The surface this nanobody covers is a patch of β-strands and neighboring loops on the hydroxyacylglutathione hydrolase GloC from Candidatus Acetothermia bacterium. Phenylalanines and valines make much of it oily, with a glutamate and a lysine adding charge.

The target sequence: MVFQVLETPGHTPGSVTFKSGGMLFTGDTLFAGSCGRTDFPGGDWRAMLASLKRLYELPGEFKVYPGHEWTTTLGDERRTNCFMRQALDEA

The starting nanobody: QVQLQESGGGLVQAGGSLRLSCKASGIIFRNYLMTWYRQAPGKERELVALIFPRGGPATVDSVKGRFTISRDNVQNTVYLEMNNLKPEDTAVYYCNAFSLSSRDSYWGQGTQVTVSS

The two are predicted to dock like this:
């Protein structure tokens, strides 16, 4: 089984999400109930919103492994993550 | 010439520990996403753990709490600390380096881990 790399900029211009099977390794893009900071050099809030929308729109269910903190599921974040909901409205 | 060299495999009894290393040369290591995969006989190669260039380690559920990935960007080495090993962990373990910028991908030749009951 091979992996896919999704470009998910926002925290940095080069931020990516690593997708393998039913797993997403979201680095500093998506966290349980939150998302990565965009106020450091290279950060871009509009890019983060577009990236979160891209993740929202992935078909199916994924276990989400952020770069640190708790694991979660994409289904849970679609329902409850205010930044993902904002991305859907504004991106 | 890019080269990834895995080491640290071997035979260990169930419940034991091993530490795998993968030393990289010929790349700007700090810019690479590093991944450990494994392949048991008769099975497809599967992801075990990965670590982003600036941290962000993660392990799959089947090894969560038992395996830890880390990297040393001075020594150009990624590690897999494996504890409480089980017979189902028996496999050839492969290191992969993936450039987030160029999308180049490199594989090591693998190191055998055998866990006896």
């Amino acid at each position: 089984m091979v992996f896919q790399v999704l470009e998910t900029p926002g925290h940095t211009p080069g931020s990516v999400t690593f997708k393998s099977g039913g797993m997403l390794f979201t680095g500093d893009t998506l966290f349980a109930g939150s998302c990565g900071r965009t106020d450091f050099p290279g950060g871009d809030w509009r890019a983060m919103l577009a990236s979160l929308k891209r993740l929202y729109e992935l078909p199916g269910e994924f276990k989400v492994y952020p770069g640190h903190e708790w694991t979660t599921t994409l289904g849970d974040e679609r329902r409850t993550n205010c930044f993902m909901r904002q991305a859907l409205d504004e991106a | 010439q890019v080269q990834l060299q895995e080491s640290g495999g071997g035979l260990v009894q169930a419940g034991g520990s091993l530490r795998l290393s993968c030393k990289a040369s010929g790349i700007i290591f700090r810019n690479y996403l590093m991944t450990w995969y494994r392949q048991a006989p008769g099975k497809e190669r599967e992801l075990v753990a990965l670590i982003f260039p600036r941290g962000g380690p993660a392990t799959v559920d089947s090894v969560k709490g038992r395996f830890t990935i880390s990297r040393d960007n001075v020594q150009n080495t990624v590690y897999l600390e494996m504890n409480n090993l089980k017979p189902e962990d028996t496999a050839v373990y492969y290191c992969n380096a993936f450039s987030l910028s160029s999308r180049d991908s490199y594989w090591g030749q693998g190191t055998q881990v055998t866990v006896s009951s």

Residues are numbered sequentially along each chain, with no antibody scheme. Every structure and binding outcome here comes from computation rather than experiment. Each design builds on the best design so far, and only improvements are carried forward.

Here is the prediction for the binder's Phe52→Gly and Pro57→Phe, both in CDR2: binding is down. Phe52 rests against the target's Val16, Phe25 and Gly27, while Pro57 only grazes its Pro66 and Gly67. Glycine gives up the whole ring, a plausible cost, but the variant cannot be placed reliably and either replacement could be responsible.

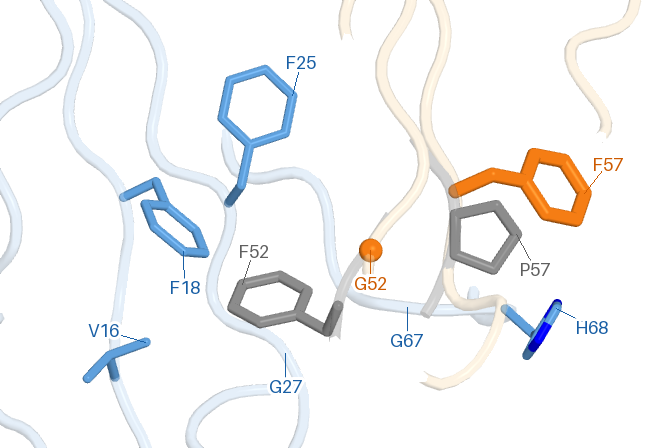
Phe52→Gly and Pro57→Phe, with old side chains gray, new ones orange, and target residues including Val16, Phe25 and Gly67 blue. The close-ups each come from a single predicted structure, whose polar contacts are dashed; the text goes by what most predictions agree on, which may be fewer bonds.

Against the starting design, Leu33→Trp with Pro57→Gln sharply lowers predicted affinity. Leu33, in CDR1, lies against the target's Phe18. Tryptophan may be too bulky there, though its effect cannot be separated from the glutamine's.

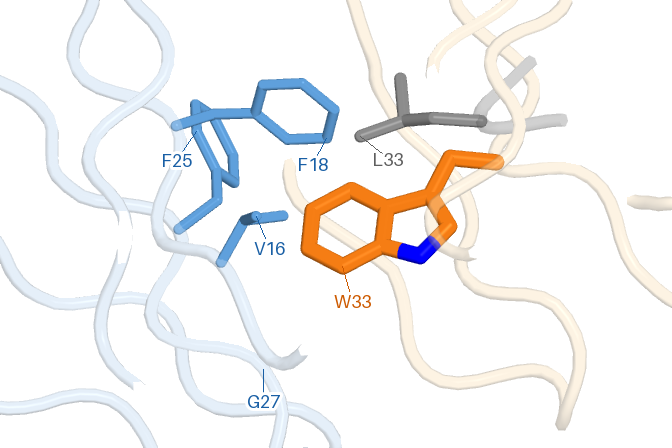
Leu33→Trp beside target Val16, Phe18 and Phe25.

For Arg54→Gly with Pro57→Arg, modelled binding is enhanced, and both replacements stay. In CDR2, Arg54 only brushes the target's Thr12, and glycine makes no steady contact in its place. Arg57 turns a glancing touch into a backbone-to-backbone hydrogen bond with the target's Gly67. Proline restricts the backbone and lacks an amide hydrogen, so removing it may permit this pairing, although Gly54 could also help the loop settle.

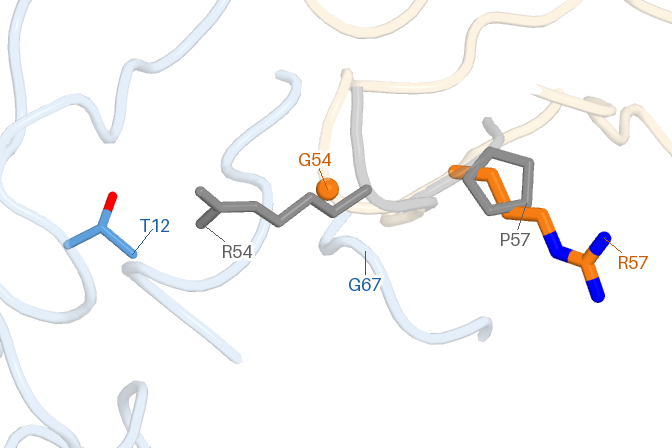
Pro57→Arg and Arg54→Gly with target Thr12 and Gly67.

Should Leu33→Ile and Phe98→Trp be adopted, the target is expected to be held far more weakly. Leu33 meets the target's Phe18, and Phe98, in CDR3, covers its Phe3 and Val5. Both replacements remain hydrophobic, so shape is the likelier problem: isoleucine branches nearer the backbone, and tryptophan needs more room.

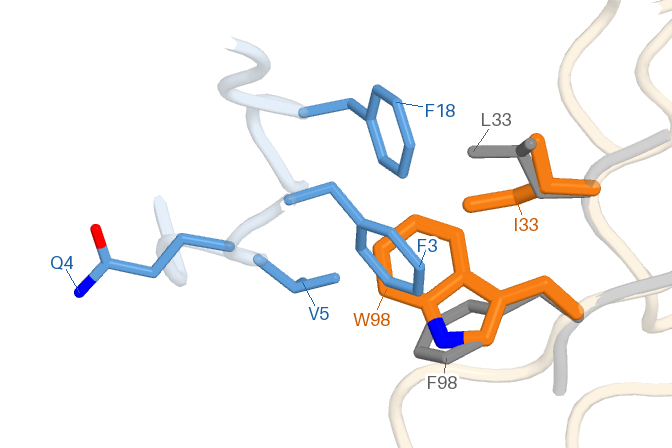
Phe98→Trp and Leu33→Ile overlaid on the earlier pose, near target Phe3, Val5 and Phe18.

With Leu50→Phe and Ala58→Met introduced, computed affinity falls steeply. These CDR2 positions share the target's Phe25, with Leu50 also reaching its Phe18 and Ala58 its Tyr65. Enlarging both at once may overcrowd the space around that shared ring.

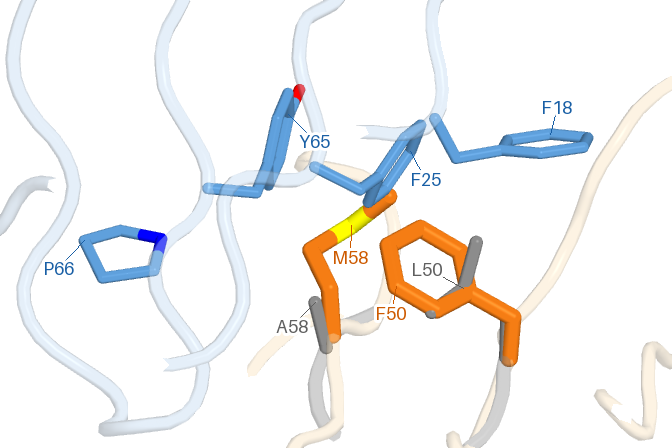
Ala58→Met and Leu50→Phe overlaid on the earlier pose, near target Phe18, Phe25 and Tyr65.

The variant with Arg57→Asn and Phe98→Tyr is predicted to be a stronger binder than the best design so far, and takes its place. Asn57 keeps the backbone hydrogen bond to the target's Gly67, so that bond does not require arginine. Tyr98 still covers the target's Phe3 and Val5, and the binder's Tyr37 gains contact with the target's Met1. The replaced positions keep the same partners, leaving it unclear which change helps.

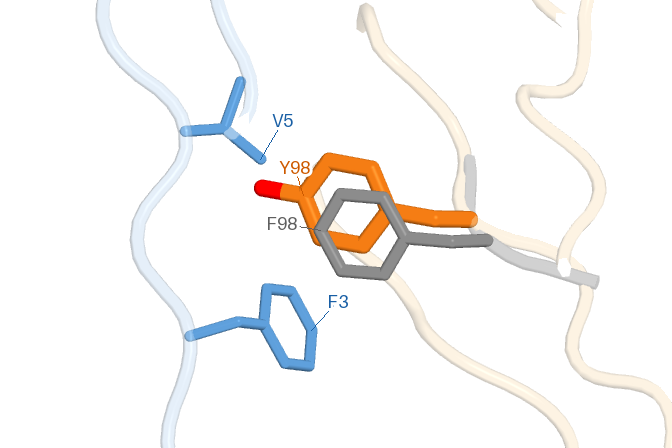
Phe98→Tyr beside target Phe3 and Val5.

The call for Gly56→Ser with Tyr98→Arg is that predicted binding is far down. Gly56, in CDR2, just skims the target's Gly67. Arginine puts a charge where the tyrosine ring meets the target's Phe3 and Val5, which looks like a poor match, though serine may contribute too.

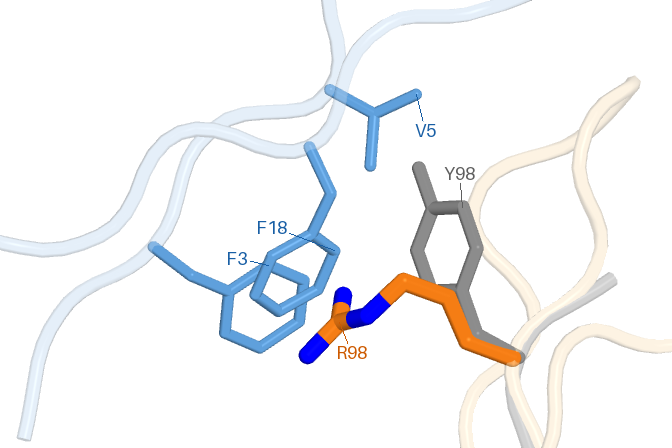
Tyr98→Arg overlaid on the earlier pose, near target Phe3, Val5 and Phe18.

Relative to the best design so far, Gly56→Glu with Asn57→Gly greatly lowers modelled affinity. Both positions adjoin the target's Gly67. Glycine could in principle make the same backbone bond as Asn57, but moving the loop's flexible point and adding an acidic side chain may disturb the geometry.

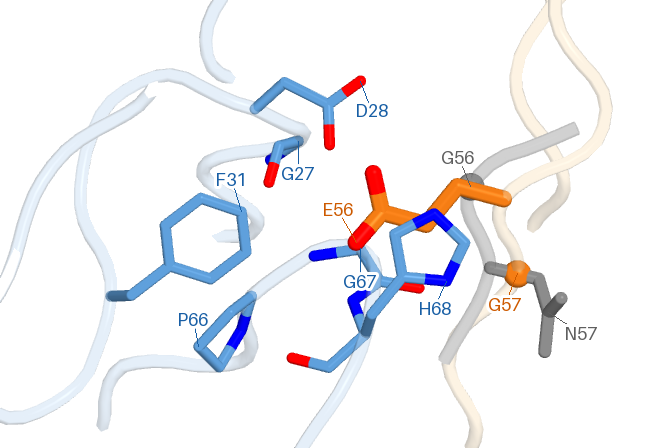
Gly56→Glu and Asn57→Gly overlaid on the earlier pose, near target Asp28, Gly67 and His68.

In the design with Gly56→Ser and Ala58→Ile, computed binding is much diminished. Alanine's methyl group sits against the target's Phe25 and Tyr65, where a branched isoleucine may not fit. Serine again has a companion replacement, so its own effect remains unknown.

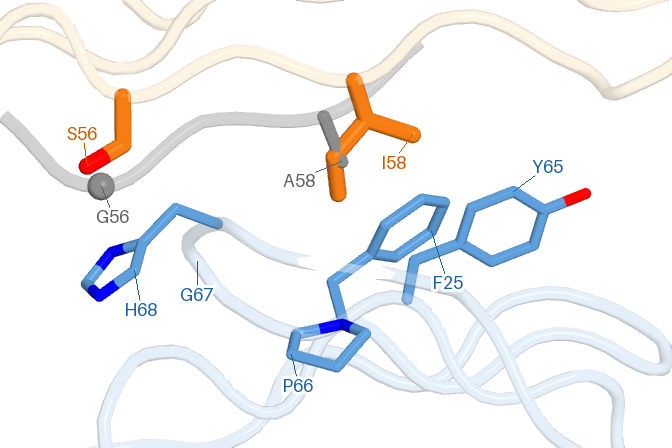
Ala58→Ile and Gly56→Ser with target Phe25, Tyr65 and Gly67.

If Leu50→His and Gly56→Ile are adopted, the predicted hold on the target is far weaker. Histidine brings a polar ring to leucine's oily seat against the target's Phe18 and Phe25. Isoleucine, meanwhile, may stiffen the loop beside the target's Gly67.

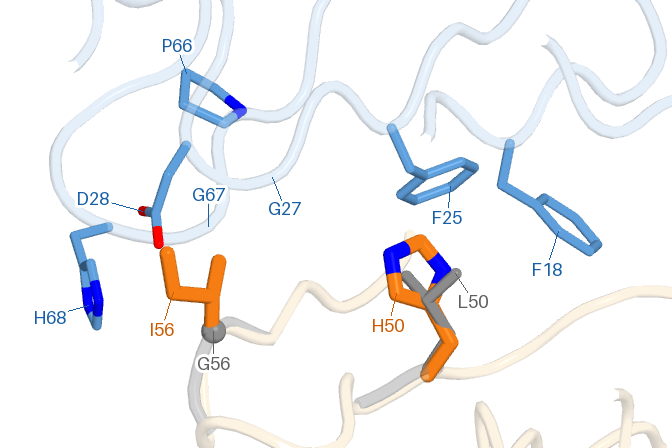
Leu50→His and Gly56→Ile overlaid on the earlier pose, near target Phe18, Phe25 and Gly67.

Once Leu100→Glu is introduced, modelled affinity drops sharply. This CDR3 leucine leans on the target's Val16, and here the loss belongs to a single replacement. No dependable bound structure emerges, but a carboxylate would probably pay dearly for leaving water to face a valine.

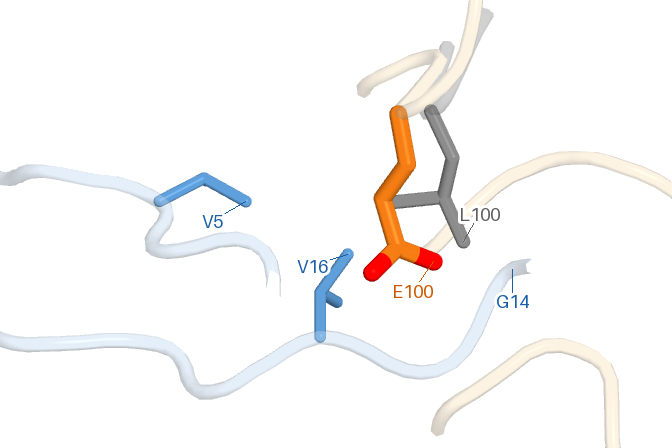
Leu100→Glu overlaid on the earlier pose, near target Val5, Gly14 and Val16.

The variant carrying Gly56→Arg and Arg103→His is expected to bind far more weakly than the best design so far. Arg103, in CDR3, forms a salt bridge with the target's Glu7 in the starting model, but at this stage only grazes its Val5. Gly56 also makes little contact, so lost contacts hardly explain the result. Crowding by the new arginine is one possibility.

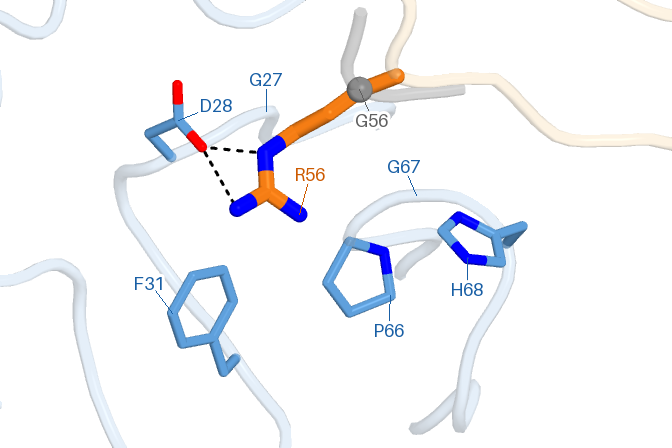
Gly56→Arg with target Asp28, Phe31, Gly67 and His68.

Here is the call for Leu50→Ile with Asn57→Val: computed binding is down by a wide margin. Leu50 contacts the target's Phe18 and Phe25, and Asn57 bonds to its Gly67. Both newcomers branch close to the backbone, which could alter either the packing or the loop's shape, and this pair alone cannot say which.

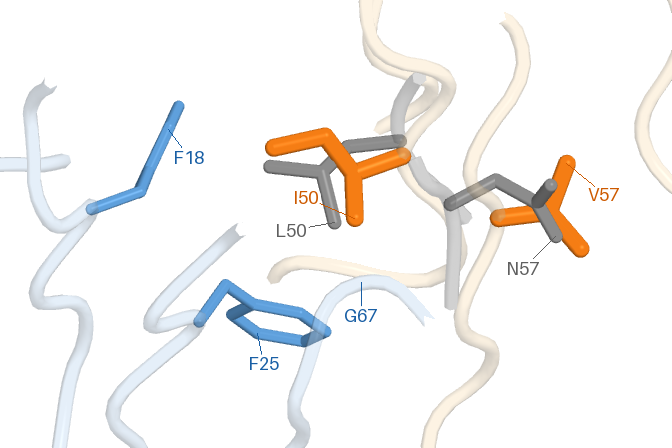
Leu50→Ile and Asn57→Val with target Phe18, Phe25 and Gly67.

With the best design so far as the baseline, Arg103→Met greatly lowers predicted affinity. Arginine's faint touch on the target's Val5 does not account for that. Methionine is long but uncharged, so lost attraction to the target's nearby Glu7 is a reasonable guess.

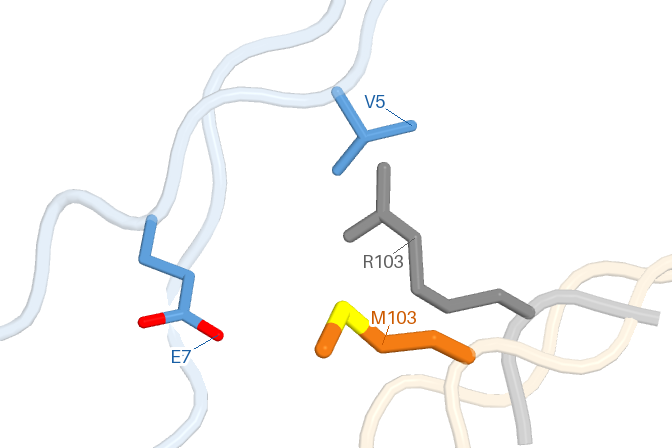
Arg103→Met beside target Val5 and Glu7.

For Leu100→Phe, modelled binding is severely diminished. The side chain facing the target's Val16 stays hydrophobic but becomes larger and flatter. Taken with the glutamate result, this suggests that the spot selects for leucine's size and shape as well as its oiliness.

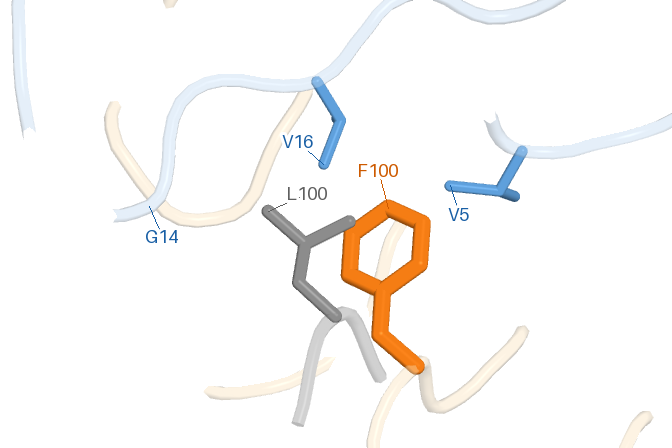
Leu100→Phe beside target Val5, Gly14 and Val16.

Should Gly56→Val and Tyr98→Arg be adopted, the expected grip is far weaker. The aromatic ring over the target's Phe3 and Val5 is again exchanged for a charge. Because Gly56 changes too, as it does in the earlier Arg98 design, arginine cannot take all the blame.

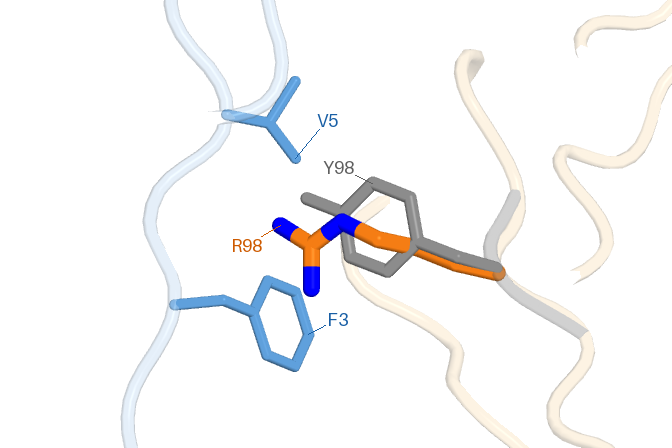
Tyr98→Arg overlaid on the earlier pose, near target Phe3 and Val5.

With Phe52→Ser and Thr59→Gln in CDR2, computed affinity plunges. Thr59 scarcely reaches the target's Tyr65, whereas Phe52 spans its Val16, Phe25 and Gly27. A small polar serine is unlikely to cover that surface, making it the stronger suspect.

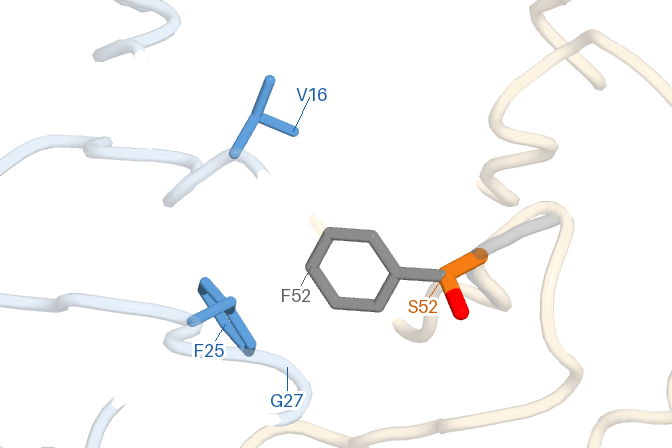
Phe52→Ser overlaid on the earlier pose, near target Val16, Phe25 and Gly27.

The Leu50→Ile variant is predicted to be a stronger binder than the best design so far, and is kept. Isoleucine retains contact with the target's Phe18 and Phe25, and the binder's Thr35 now meets that same Phe18. Shifting a branch without adding volume may let the surfaces nest more closely. This design differs from the earlier Ile50 design only at position 57, which points to Asn57→Val as the cause of that loss.

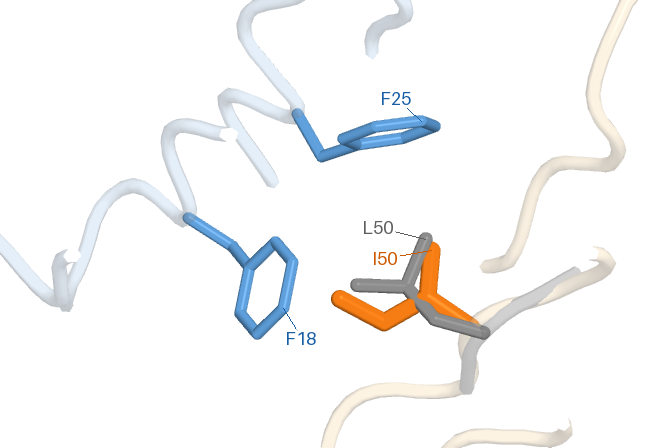
Leu50→Ile beside target Phe18 and Phe25.

That makes the overall best design the one with Leu50→Ile, Arg54→Gly, Pro57→Asn and Phe98→Tyr. It is predicted to bind far better than the start, although confidence in its modelled interface is only moderate.

Its sequence: QVQLQESGGGLVQAGGSLRLSCKASGIIFRNYLMTWYRQAPGKERELVAIIFPGGGNATVDSVKGRFTISRDNVQNTVYLEMNNLKPEDTAVYYCNAYSLSSRDSYWGQGTQVTVSS

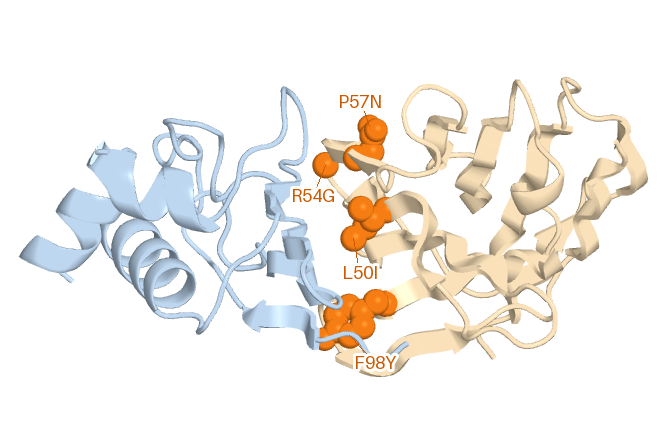
The whole final complex, with the target pale blue, the binder pale orange, and side chains that differ from the start as orange spheres.

For this target, the predictions favor closely fitted hydrophobic side chains. The binder's Leu33, Thr35, Leu47 and Ile50 gather around the target's Phe18, while its Leu47, Ile50, Phe52 and small Ala58 cover the target's Phe25. In CDR3, they favor tyrosine at 98 over the target's Phe3 and Val5, and leucine at 100 against its Val16. The framework's Val60 adds contact with the target's Met23.

Around that core, the favored binder has Asn57 making a backbone bond to the target's Gly67, with Asp61 and Arg103 forming salt bridges to the target's Lys63 and Glu7, respectively. The clearest things to avoid are valine at 57, an acid or a bulky ring at 100, and the loss of arginine at 103. On the weaker evidence of paired replacements, the predictions also favor keeping glycine at 56 and aromatic rings at 52 and 98, and adding no bulk at 33, 50 or 58.